Engineer: The target is a thiol:disulfide interchange protein from Comamonadaceae.

Target sequence: MHQALAARRRVLTLSGAALLAANAPFGAAHAQSTAAQDTTWKKLEAASWIRDGQASAPQIVYVITDPNCIWCHRFWEAARPWVAAGKVQVRHLLVGIIRPDSPRKAATILNSKDPAAAIEQNEKAFGNGGIFPSGAVNESAKRKLDGNLQLMRELDFRGTPAIIFKNRAGVVEKIAGFPRSERMEAVMGER

Starting minibinder: MGFEGLSEEEREEVKEKLEEAKELWERVKEAVEEDDEEMALMYSEQLYQKILWLKKTYGDNKEVKEMMKEMMKELFELLDEIEEHFERRR

Structure prediction before any mutation:
Amino acid sequence: MHQALAARRRVLTLSGAALLAANAPFGAAHAQSTAAQDTTWKKLEAASWIRDGQASAPQIVYVITDPNCIWCHRFWEAARPWVAAGKVQVRHLLVGIIRPDSPRKAATILNSKDPAAAIEQNEKAFGNGGIFPSGAVNESAKRKLDGNLQLMRELDFRGTPAIIFKNRAGVVEKIAGFPRSERMEAVMGER
Amino acid sequence: MGFEGLSEEEREEVKEKLEEAKELWERVKEAVEEDDEEMALMYSEQLYQKILWLKKTYGDNKEVKEMMKEMMKELFELLDEIEEHFERRR
Repeated sequence: MHQALAARRRVLTLSGAALLAANAPFGAAHAQSTAAQDTTWKKLEAASWIRDGQASAPQIVYVITDPNCIWCHRFWEAARPWVAAGKVQVRHLLVGIIRPDSPRKAATILNSKDPAAAIEQNEKAFGNGGIFPSGAVNESAKRKLDGNLQLMRELDFRGTPAIIFKNRAGVVEKIAGFPRSERMEAVMGER
Repeated sequence: MGFEGLSEEEREEVKEKLEEAKELWERVKEAVEEDDEEMALMYSEQLYQKILWLKKTYGDNKEVKEMMKEMMKELFELLDEIEEHFERRR
């Protein structure tokens, strides 16, 4: 009975190897996992994000977010104590996927003279539907939104919010959706 | 109800969407009672979008505008309940 279960592990290993050609498992699995994490973090750093908070804040939290997403809004609210204290900067990677006007709202934010203030405006008006979209999605905004959406897919996220951060051990972690309160200190650090 | 100023077709559509919103509200409550966080979050997102659609589509009507304002306030109270229910106490 036990030996039959052990024999089936080989099938799962072959499937995993087919999906992750760059991440072959072997005795240095931690080193490969570290290299994959470093690649993920570098892609996020190079992405089109808007900083919410102080540049000097020691904890960086990336969020893939849609301006119409109510649970993205709740995450933004939950983050305010850490951001206001200068402990966390949230880096918003905007996408436009939840409603037909999401691309135009996101472009309105991206094209604003002060995109960080435009994010705040959208979130403070969330009970009234957020900011009104202005203008079309120009080429610059389209490239940023398309790039962020491509990164969202590469990171295997299917919806917003999508949260990427380094935990206390410096390990890159991903959370799909609004975090539970017990996870918030892992994401943000100590209050 | 009345929804004065809307055509018969418009009133029928508003009533249909209000019934859909009521069903979504009940599904959120059921998901909370069943301790199903994923479904509670999903249905509350859909409820927000339904309310927003009605406000954008029919919000020039005074009754619709006021009703959507109250429903949005109630939704945000429901979101607080969802978060409190699924959070752990210290």

Analyst: All structures and binding effects discussed here are computed rather than measured.

Engineer: The first candidate is F76Y/R88K. Binder F76 rests against target I70, H73 and G127, while binder R88 grazes target S181 and E182. What happens?

Analyst: The pair is predicted to be neutral, so the starting design remains the reference. The binder shifts, leaving Y76 only brushing target I70 and R74, and K88 without a lasting partner. Contacts gained elsewhere may offset those lost.

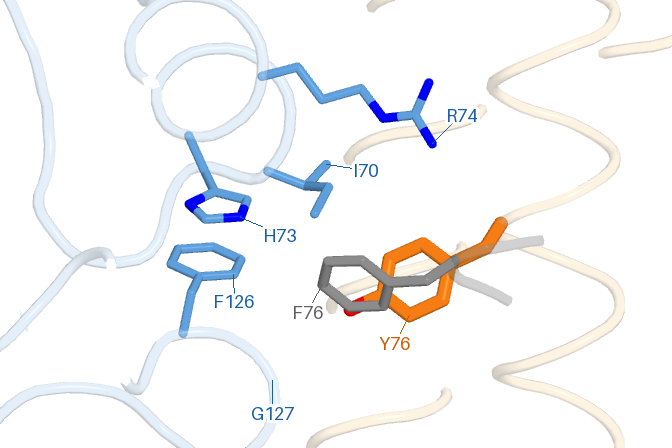
F76Y near target I70, H73 and R74, with the old side chain gray, the new one orange and target residues blue. Dashes in these pictures mark polar contacts in a single prediction; the description keeps to bonds found in a majority of the models.

Engineer: Binder E45, in helix 2, lies against target C69 and I70 and hydrogen-bonds to the I70 backbone. How does E45I fare?

Analyst: It is expected to reduce affinity sharply. I45 touches target W71 instead, and hydrogen bonds from binder L41 and Q49 also disappear. An isoleucine side chain cannot hydrogen-bond, which probably leaves the target backbone here unsatisfied.

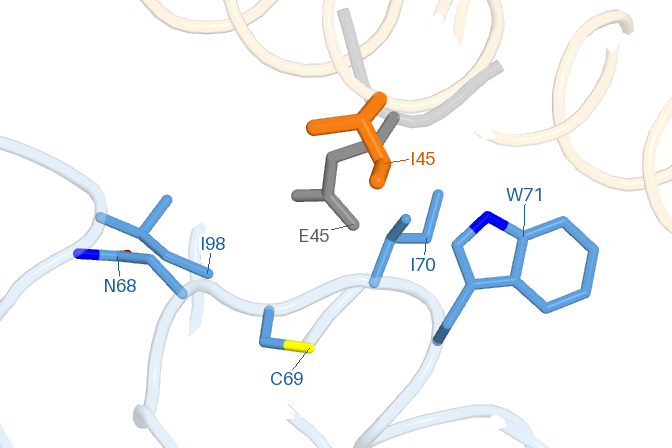
E45I with target N68, C69, I70 and W71.

Engineer: And E45Q, replacing that same glutamate beside target C69 and I70?

Analyst: That is computed to be favorable, and it becomes the reference. Q45 keeps the glutamate's contacts, adds a hydrogen bond to the target N68 backbone and reaches target I98. The likely advantage is that an amide both donates and accepts hydrogen bonds, whereas a carboxylate only accepts.

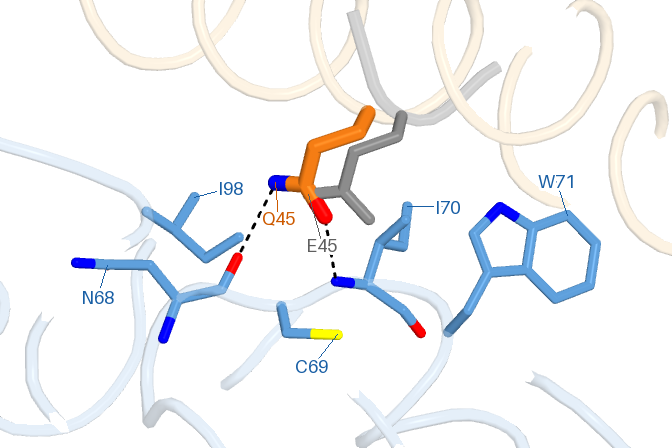
E45Q with target N68, C69, I70 and I98.

Engineer: What about Q45F/Y48W? Binder Q45 bonds to the target backbone, and binder Y48 leans on target I70 and F126, hydrogen-bonding to the latter's backbone.

Analyst: This candidate is predicted to be severely damaging. No reliable binding arrangement emerges, so there are no new contacts to interpret. Added bulk and lost hydrogen bonds are plausible causes, but neither edit can be blamed alone.

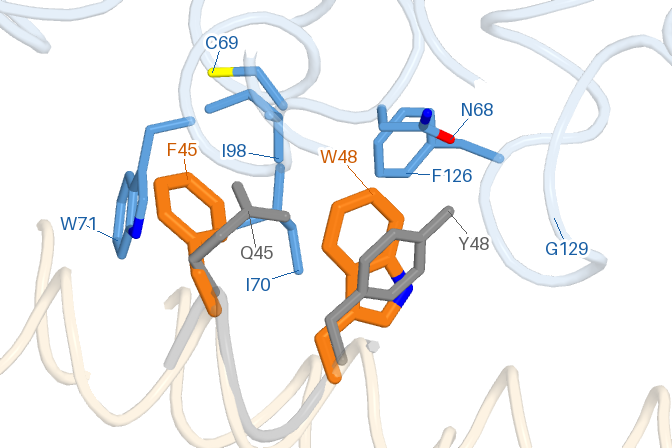
Q45F/Y48W laid onto the earlier design's pose, near target N68, I70 and F126.

Engineer: Binder L79, in helix 3, sits against target I70, W71 and R74. What does L79V do?

Analyst: It is predicted to be tolerated, without displacing the reference. Valine loses target I70 but still meets W71 and R74, so a smaller hydrophobic side chain seems sufficient.

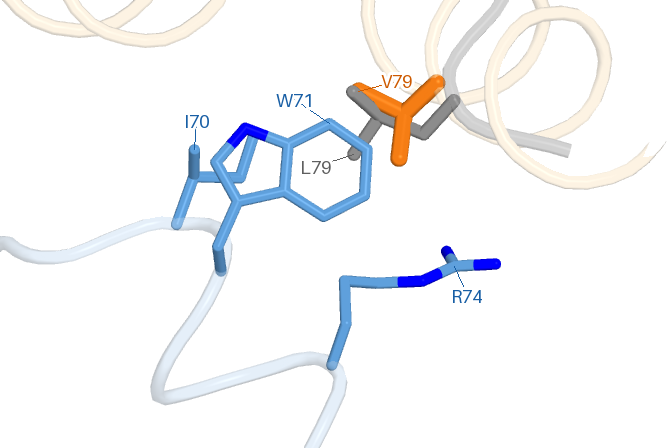
L79V among target I70, W71 and R74.

Engineer: Y48M/L79Y changes that leucine along with the binder tyrosine that touches target I70 and F126. What is the result?

Analyst: The combination is computed to be highly unfavorable, and the binder cannot be placed with confidence. Methionine lacks the hydroxyl to bond with target F126, and tyrosine may crowd the space leucine fills. Either or both could be responsible.

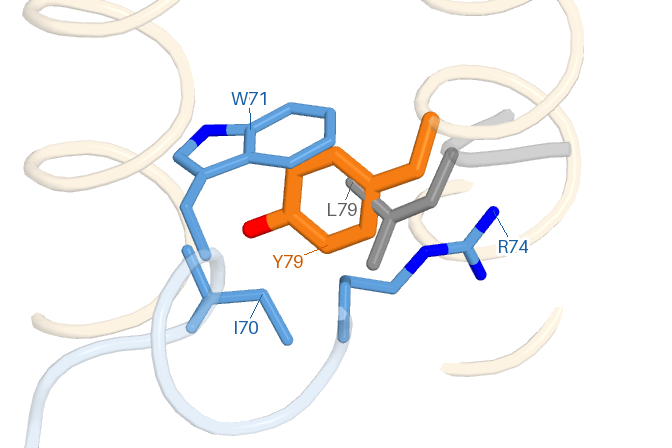
L79Y with target I70, W71 and R74.

Engineer: Consider I82Y/E83T. Both original binder residues contact target W71, and E83 also touches target F178 and forms a salt bridge with target R74.

Analyst: The effect is predicted to be neutral, so the reference stands. In a shifted pose, Y82 hydrogen-bonds to target R180, while T83 keeps the aromatic contacts and hydrogen-bonds to target R74. Binder D35 also pairs with R180. These gains may compensate for the lost salt bridge.

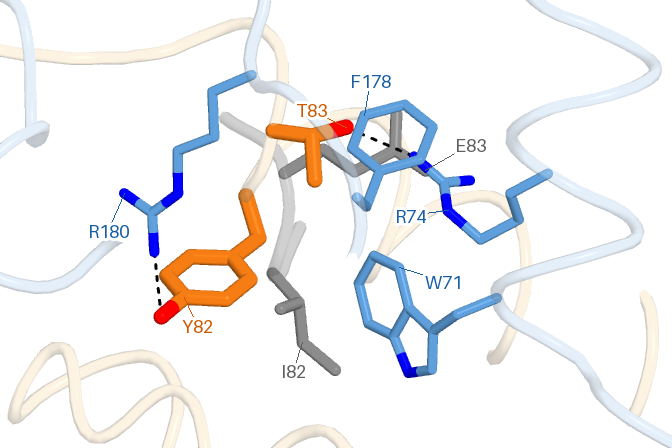
I82Y/E83T with target W71, R74, F178 and R180.

Engineer: Binder E87 rests on target S181. Does E87H change anything?

Analyst: Affinity is expected to stay about the same, and the edit is not kept. Histidine spreads across target F178, R180 and S181 and bonds to the P179 backbone, while binder Q45 loses touch with target I98. Extra contacts near the end of helix 3 apparently bring no net gain.

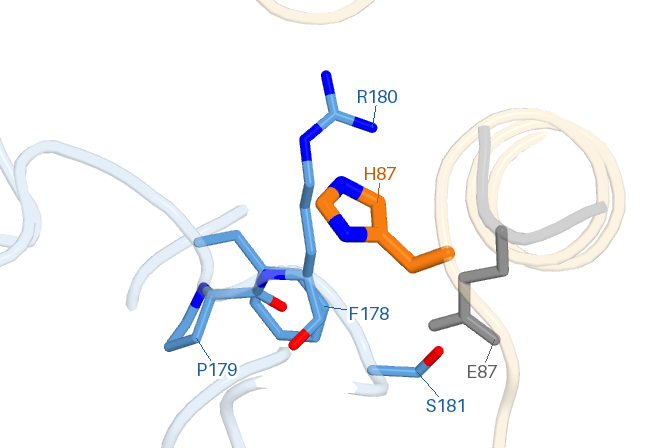
E87H beside target F178, P179, R180 and S181.

Engineer: How about L41Y/Q45L? Binder L41 contacts target W71, including through a backbone hydrogen bond, and Q45 bonds to the backbone of target N68 and I70.

Analyst: This pair is predicted to be deleterious. Y41 lies against target W71 and F178, and L45 against target I70 and I98, but the hydrogen bonds at both positions are gone. Packing seems a poor substitute for them, though the edits' separate effects are unknown.

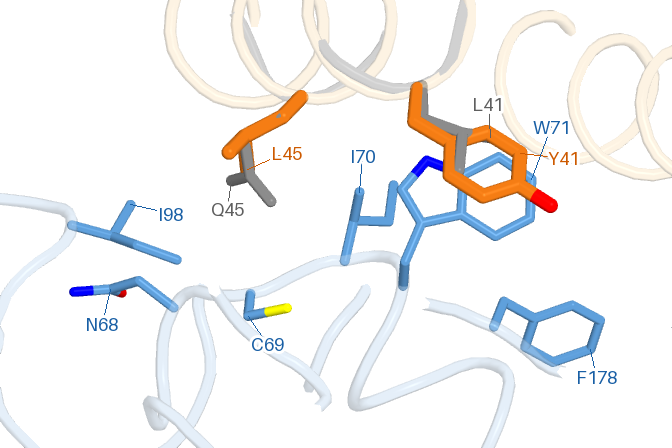
L41Y/Q45L with target N68, I70, W71, I98 and F178.

Engineer: Binder K55 hydrogen-bonds to target N128. What follows from K55T?

Analyst: It is predicted to be neutral, leaving the reference as it is. Threonine makes no persistent target contact, and binder Q49 gains a backbone hydrogen bond with target R99. The lysine's bond looks dispensable, perhaps because water can replace it.

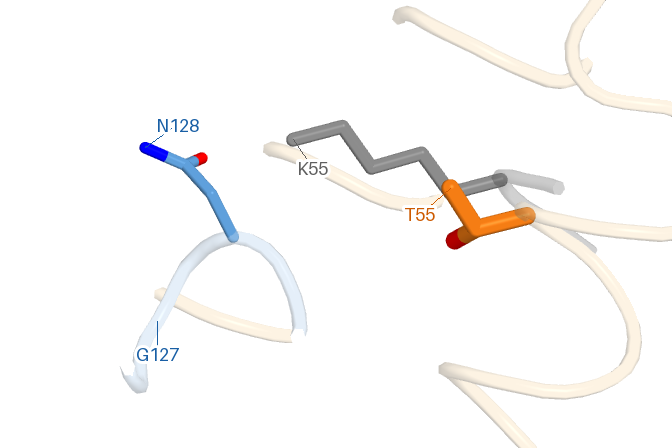
K55T near target G127 and N128.

Engineer: Next is L41K/R90Q. Binder L41 sits on target W71, while R90, at the binder's tip, has no stable partner.

Analyst: Together they are expected to enhance affinity, and both join E45Q in the reference. The pose shifts, with K41 keeping the packing and backbone bond to target W71 and adding a hydrogen bond to the target F178 backbone. Q90 only skims target R180 and E182. Lysine plausibly suits this spot because its carbon chain can cover the ring while its amine reaches a carbonyl, but no candidate isolates that edit.

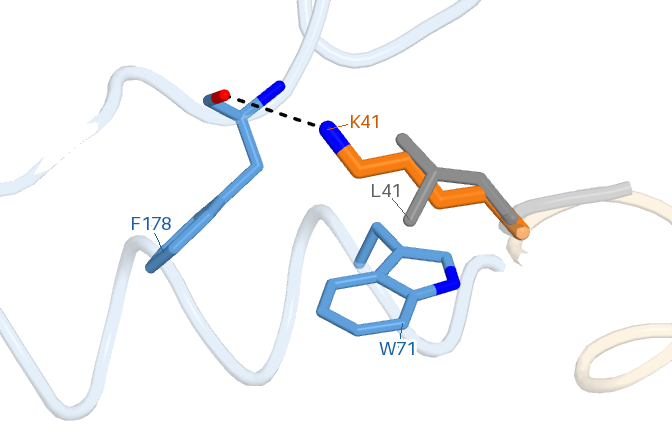
L41K with target W71 and F178.

Engineer: What of Y48R/Q49Y? Binder Y48 engages target I70 and F126, and binder Q49 lies along target R99 and hydrogen-bonds to it.

Analyst: A strongly deleterious effect is predicted, with no trustworthy placement of the binder. Arginine may put charge against a hydrophobic patch, and tyrosine may fit poorly beside target R99, but both explanations are conjecture.

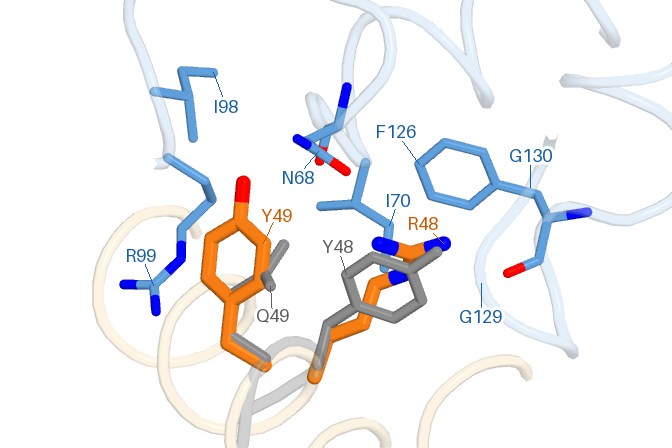
Y48R/Q49Y laid onto the earlier design's pose, near target I70, R99 and F126.

Engineer: Binder E38 has no regular contact with the target. How does E38F compare?

Analyst: It is predicted to be tolerated, but is not carried forward. The pose moves and binder F76 meets target I70, yet F38 finds no partner either, which probably explains the indifference.

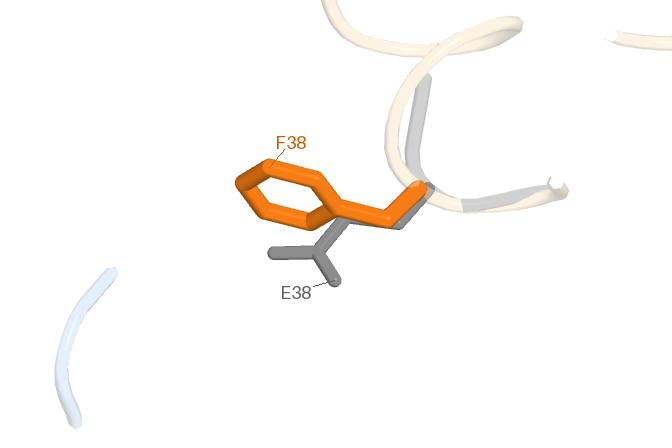
E38F, with no target residue close enough to be drawn.

Engineer: Take K41W/M72H. Binder K41 links target W71 and the F178 backbone, and binder M72 touches target G127.

Analyst: These edits are expected to reduce affinity greatly. In the altered pose, W41 lies against target W71 and G177 without the lysine's hydrogen bonds, while H72 still touches target G127. Losing those bonds may be costly, although the more polar histidine could also contribute.

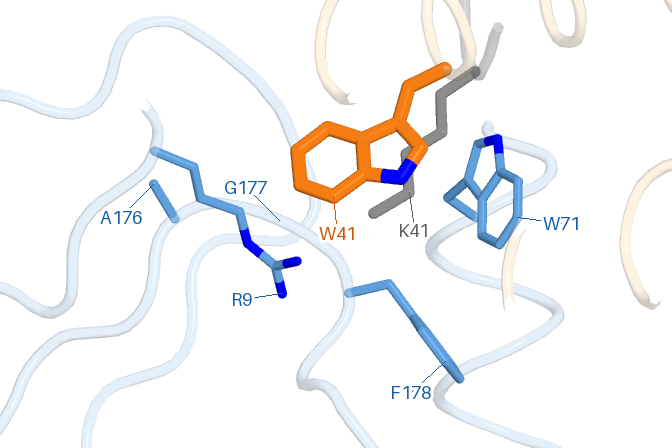
K41W with target W71, G177 and F178.

Engineer: And E37D/F86V? Binder E37 forms a salt bridge with target R180, which binder F86 just brushes.

Analyst: The candidate is predicted to be neutral, and the reference holds. Both new residues settle against target F178 as the binder shifts, while the salt bridge and binder K41's hydrogen bonds vanish. The new packing may compensate, which suggests those bonds are not essential in every pose.

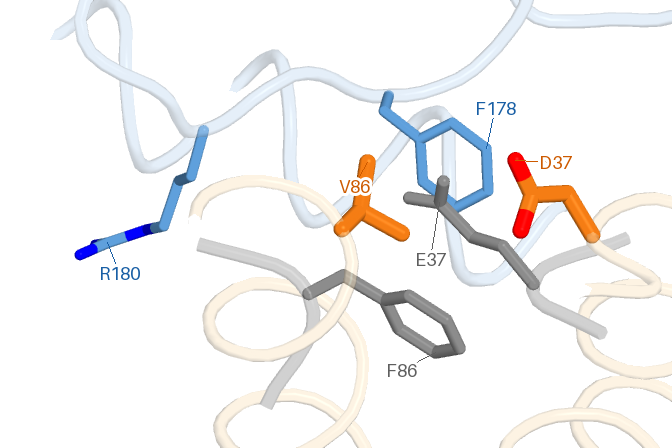
E37D/F86V beside target F178 and R180.

Engineer: Binder M42 makes no sustained target contact. What does M42L bring?

Analyst: Essentially no change in predicted affinity, so methionine stays. The pose shifts, but leucine likewise fails to engage the target, as might be expected of a position outside the interface.

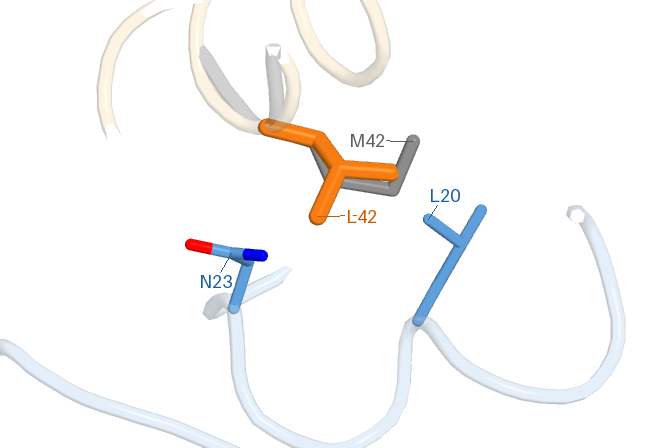
M42L, with the old binder laid onto the new pose, near target L20 and N23.

Engineer: What happens with Q45N/F76E? Binder Q45 bonds to the backbone of target N68 and I70 and touches C69 and I98, while binder F76 now rests on target H73.

Analyst: That is computed to be very unfavorable. N45 retains only target I70, and E76 forms a salt bridge and a backbone hydrogen bond with target R74. The binder shifts, and its Y48 loses the bond to target F126. Asparagine may be too short to do glutamine's job, but replacing an aromatic ring with a charge could matter too.

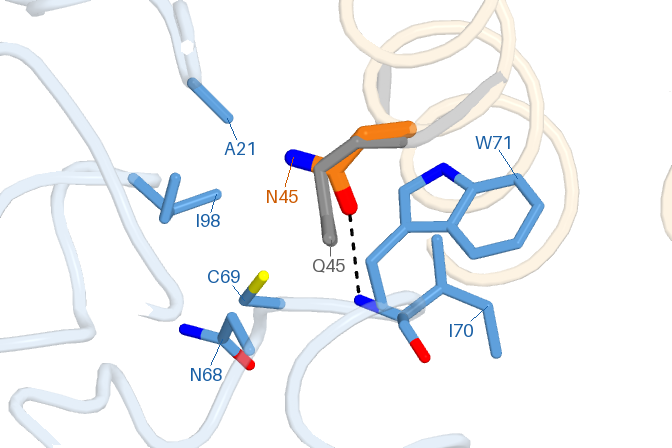
Q45N, with the old binder laid onto the new pose, near target N68, C69, I70 and I98.

Engineer: Which design is best overall?

Analyst: The one carrying L41K/E45Q/R90Q. It is predicted to be highly advantageous relative to the start, and its interface is modelled with confidence.

Final sequence: MGFEGLSEEEREEVKEKLEEAKELWERVKEAVEEDDEEMAKMYSQQLYQKILWLKKTYGDNKEVKEMMKEMMKELFELLDEIEEHFERRQ

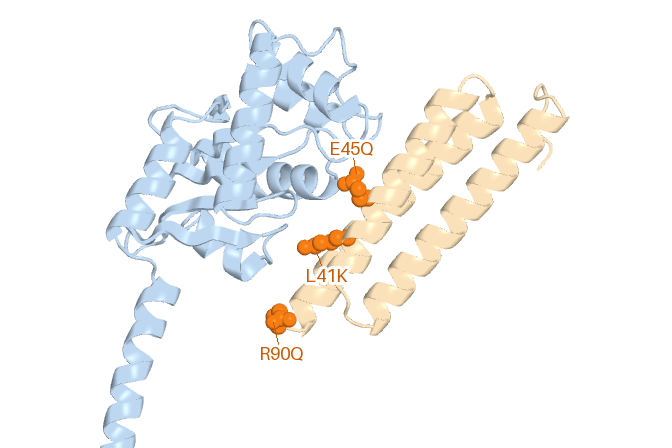
The whole final complex, with the target pale blue, the binder pale orange and side chains that differ from the start as orange spheres.

Engineer: So what does this target want from a binder?

Analyst: The predictions favor hydrophobic packing around target I70 and W71, combined with hydrogen bonds to the nearby target backbone. On binder helix 2, that means glutamine at 45, long enough to bond to target N68 and I70, and tyrosine at 48, covering target I70 and bonding to F126. Lysine at 41, favored alongside R90Q, spans target W71 and F178. Binder S44 and Q49 supply polar partners for target W71 and R99.

On helix 3, the predictions favor a modest aliphatic residue at 79, either leucine or valine. Binder F76 covers target H73, and binder D80 and E83 pair with target R74, although threonine at 83 is tolerated alongside I82Y. The edits at binder 38, 42, 55 and 87 make little computed difference.

The clearest thing to avoid is a hydrophobic residue at 45. Shortening that glutamine, replacing Y48, placing large aromatics at 41 or 79, and putting an acid at 76 also accompany predicted losses in affinity, though those warnings rest only on paired edits.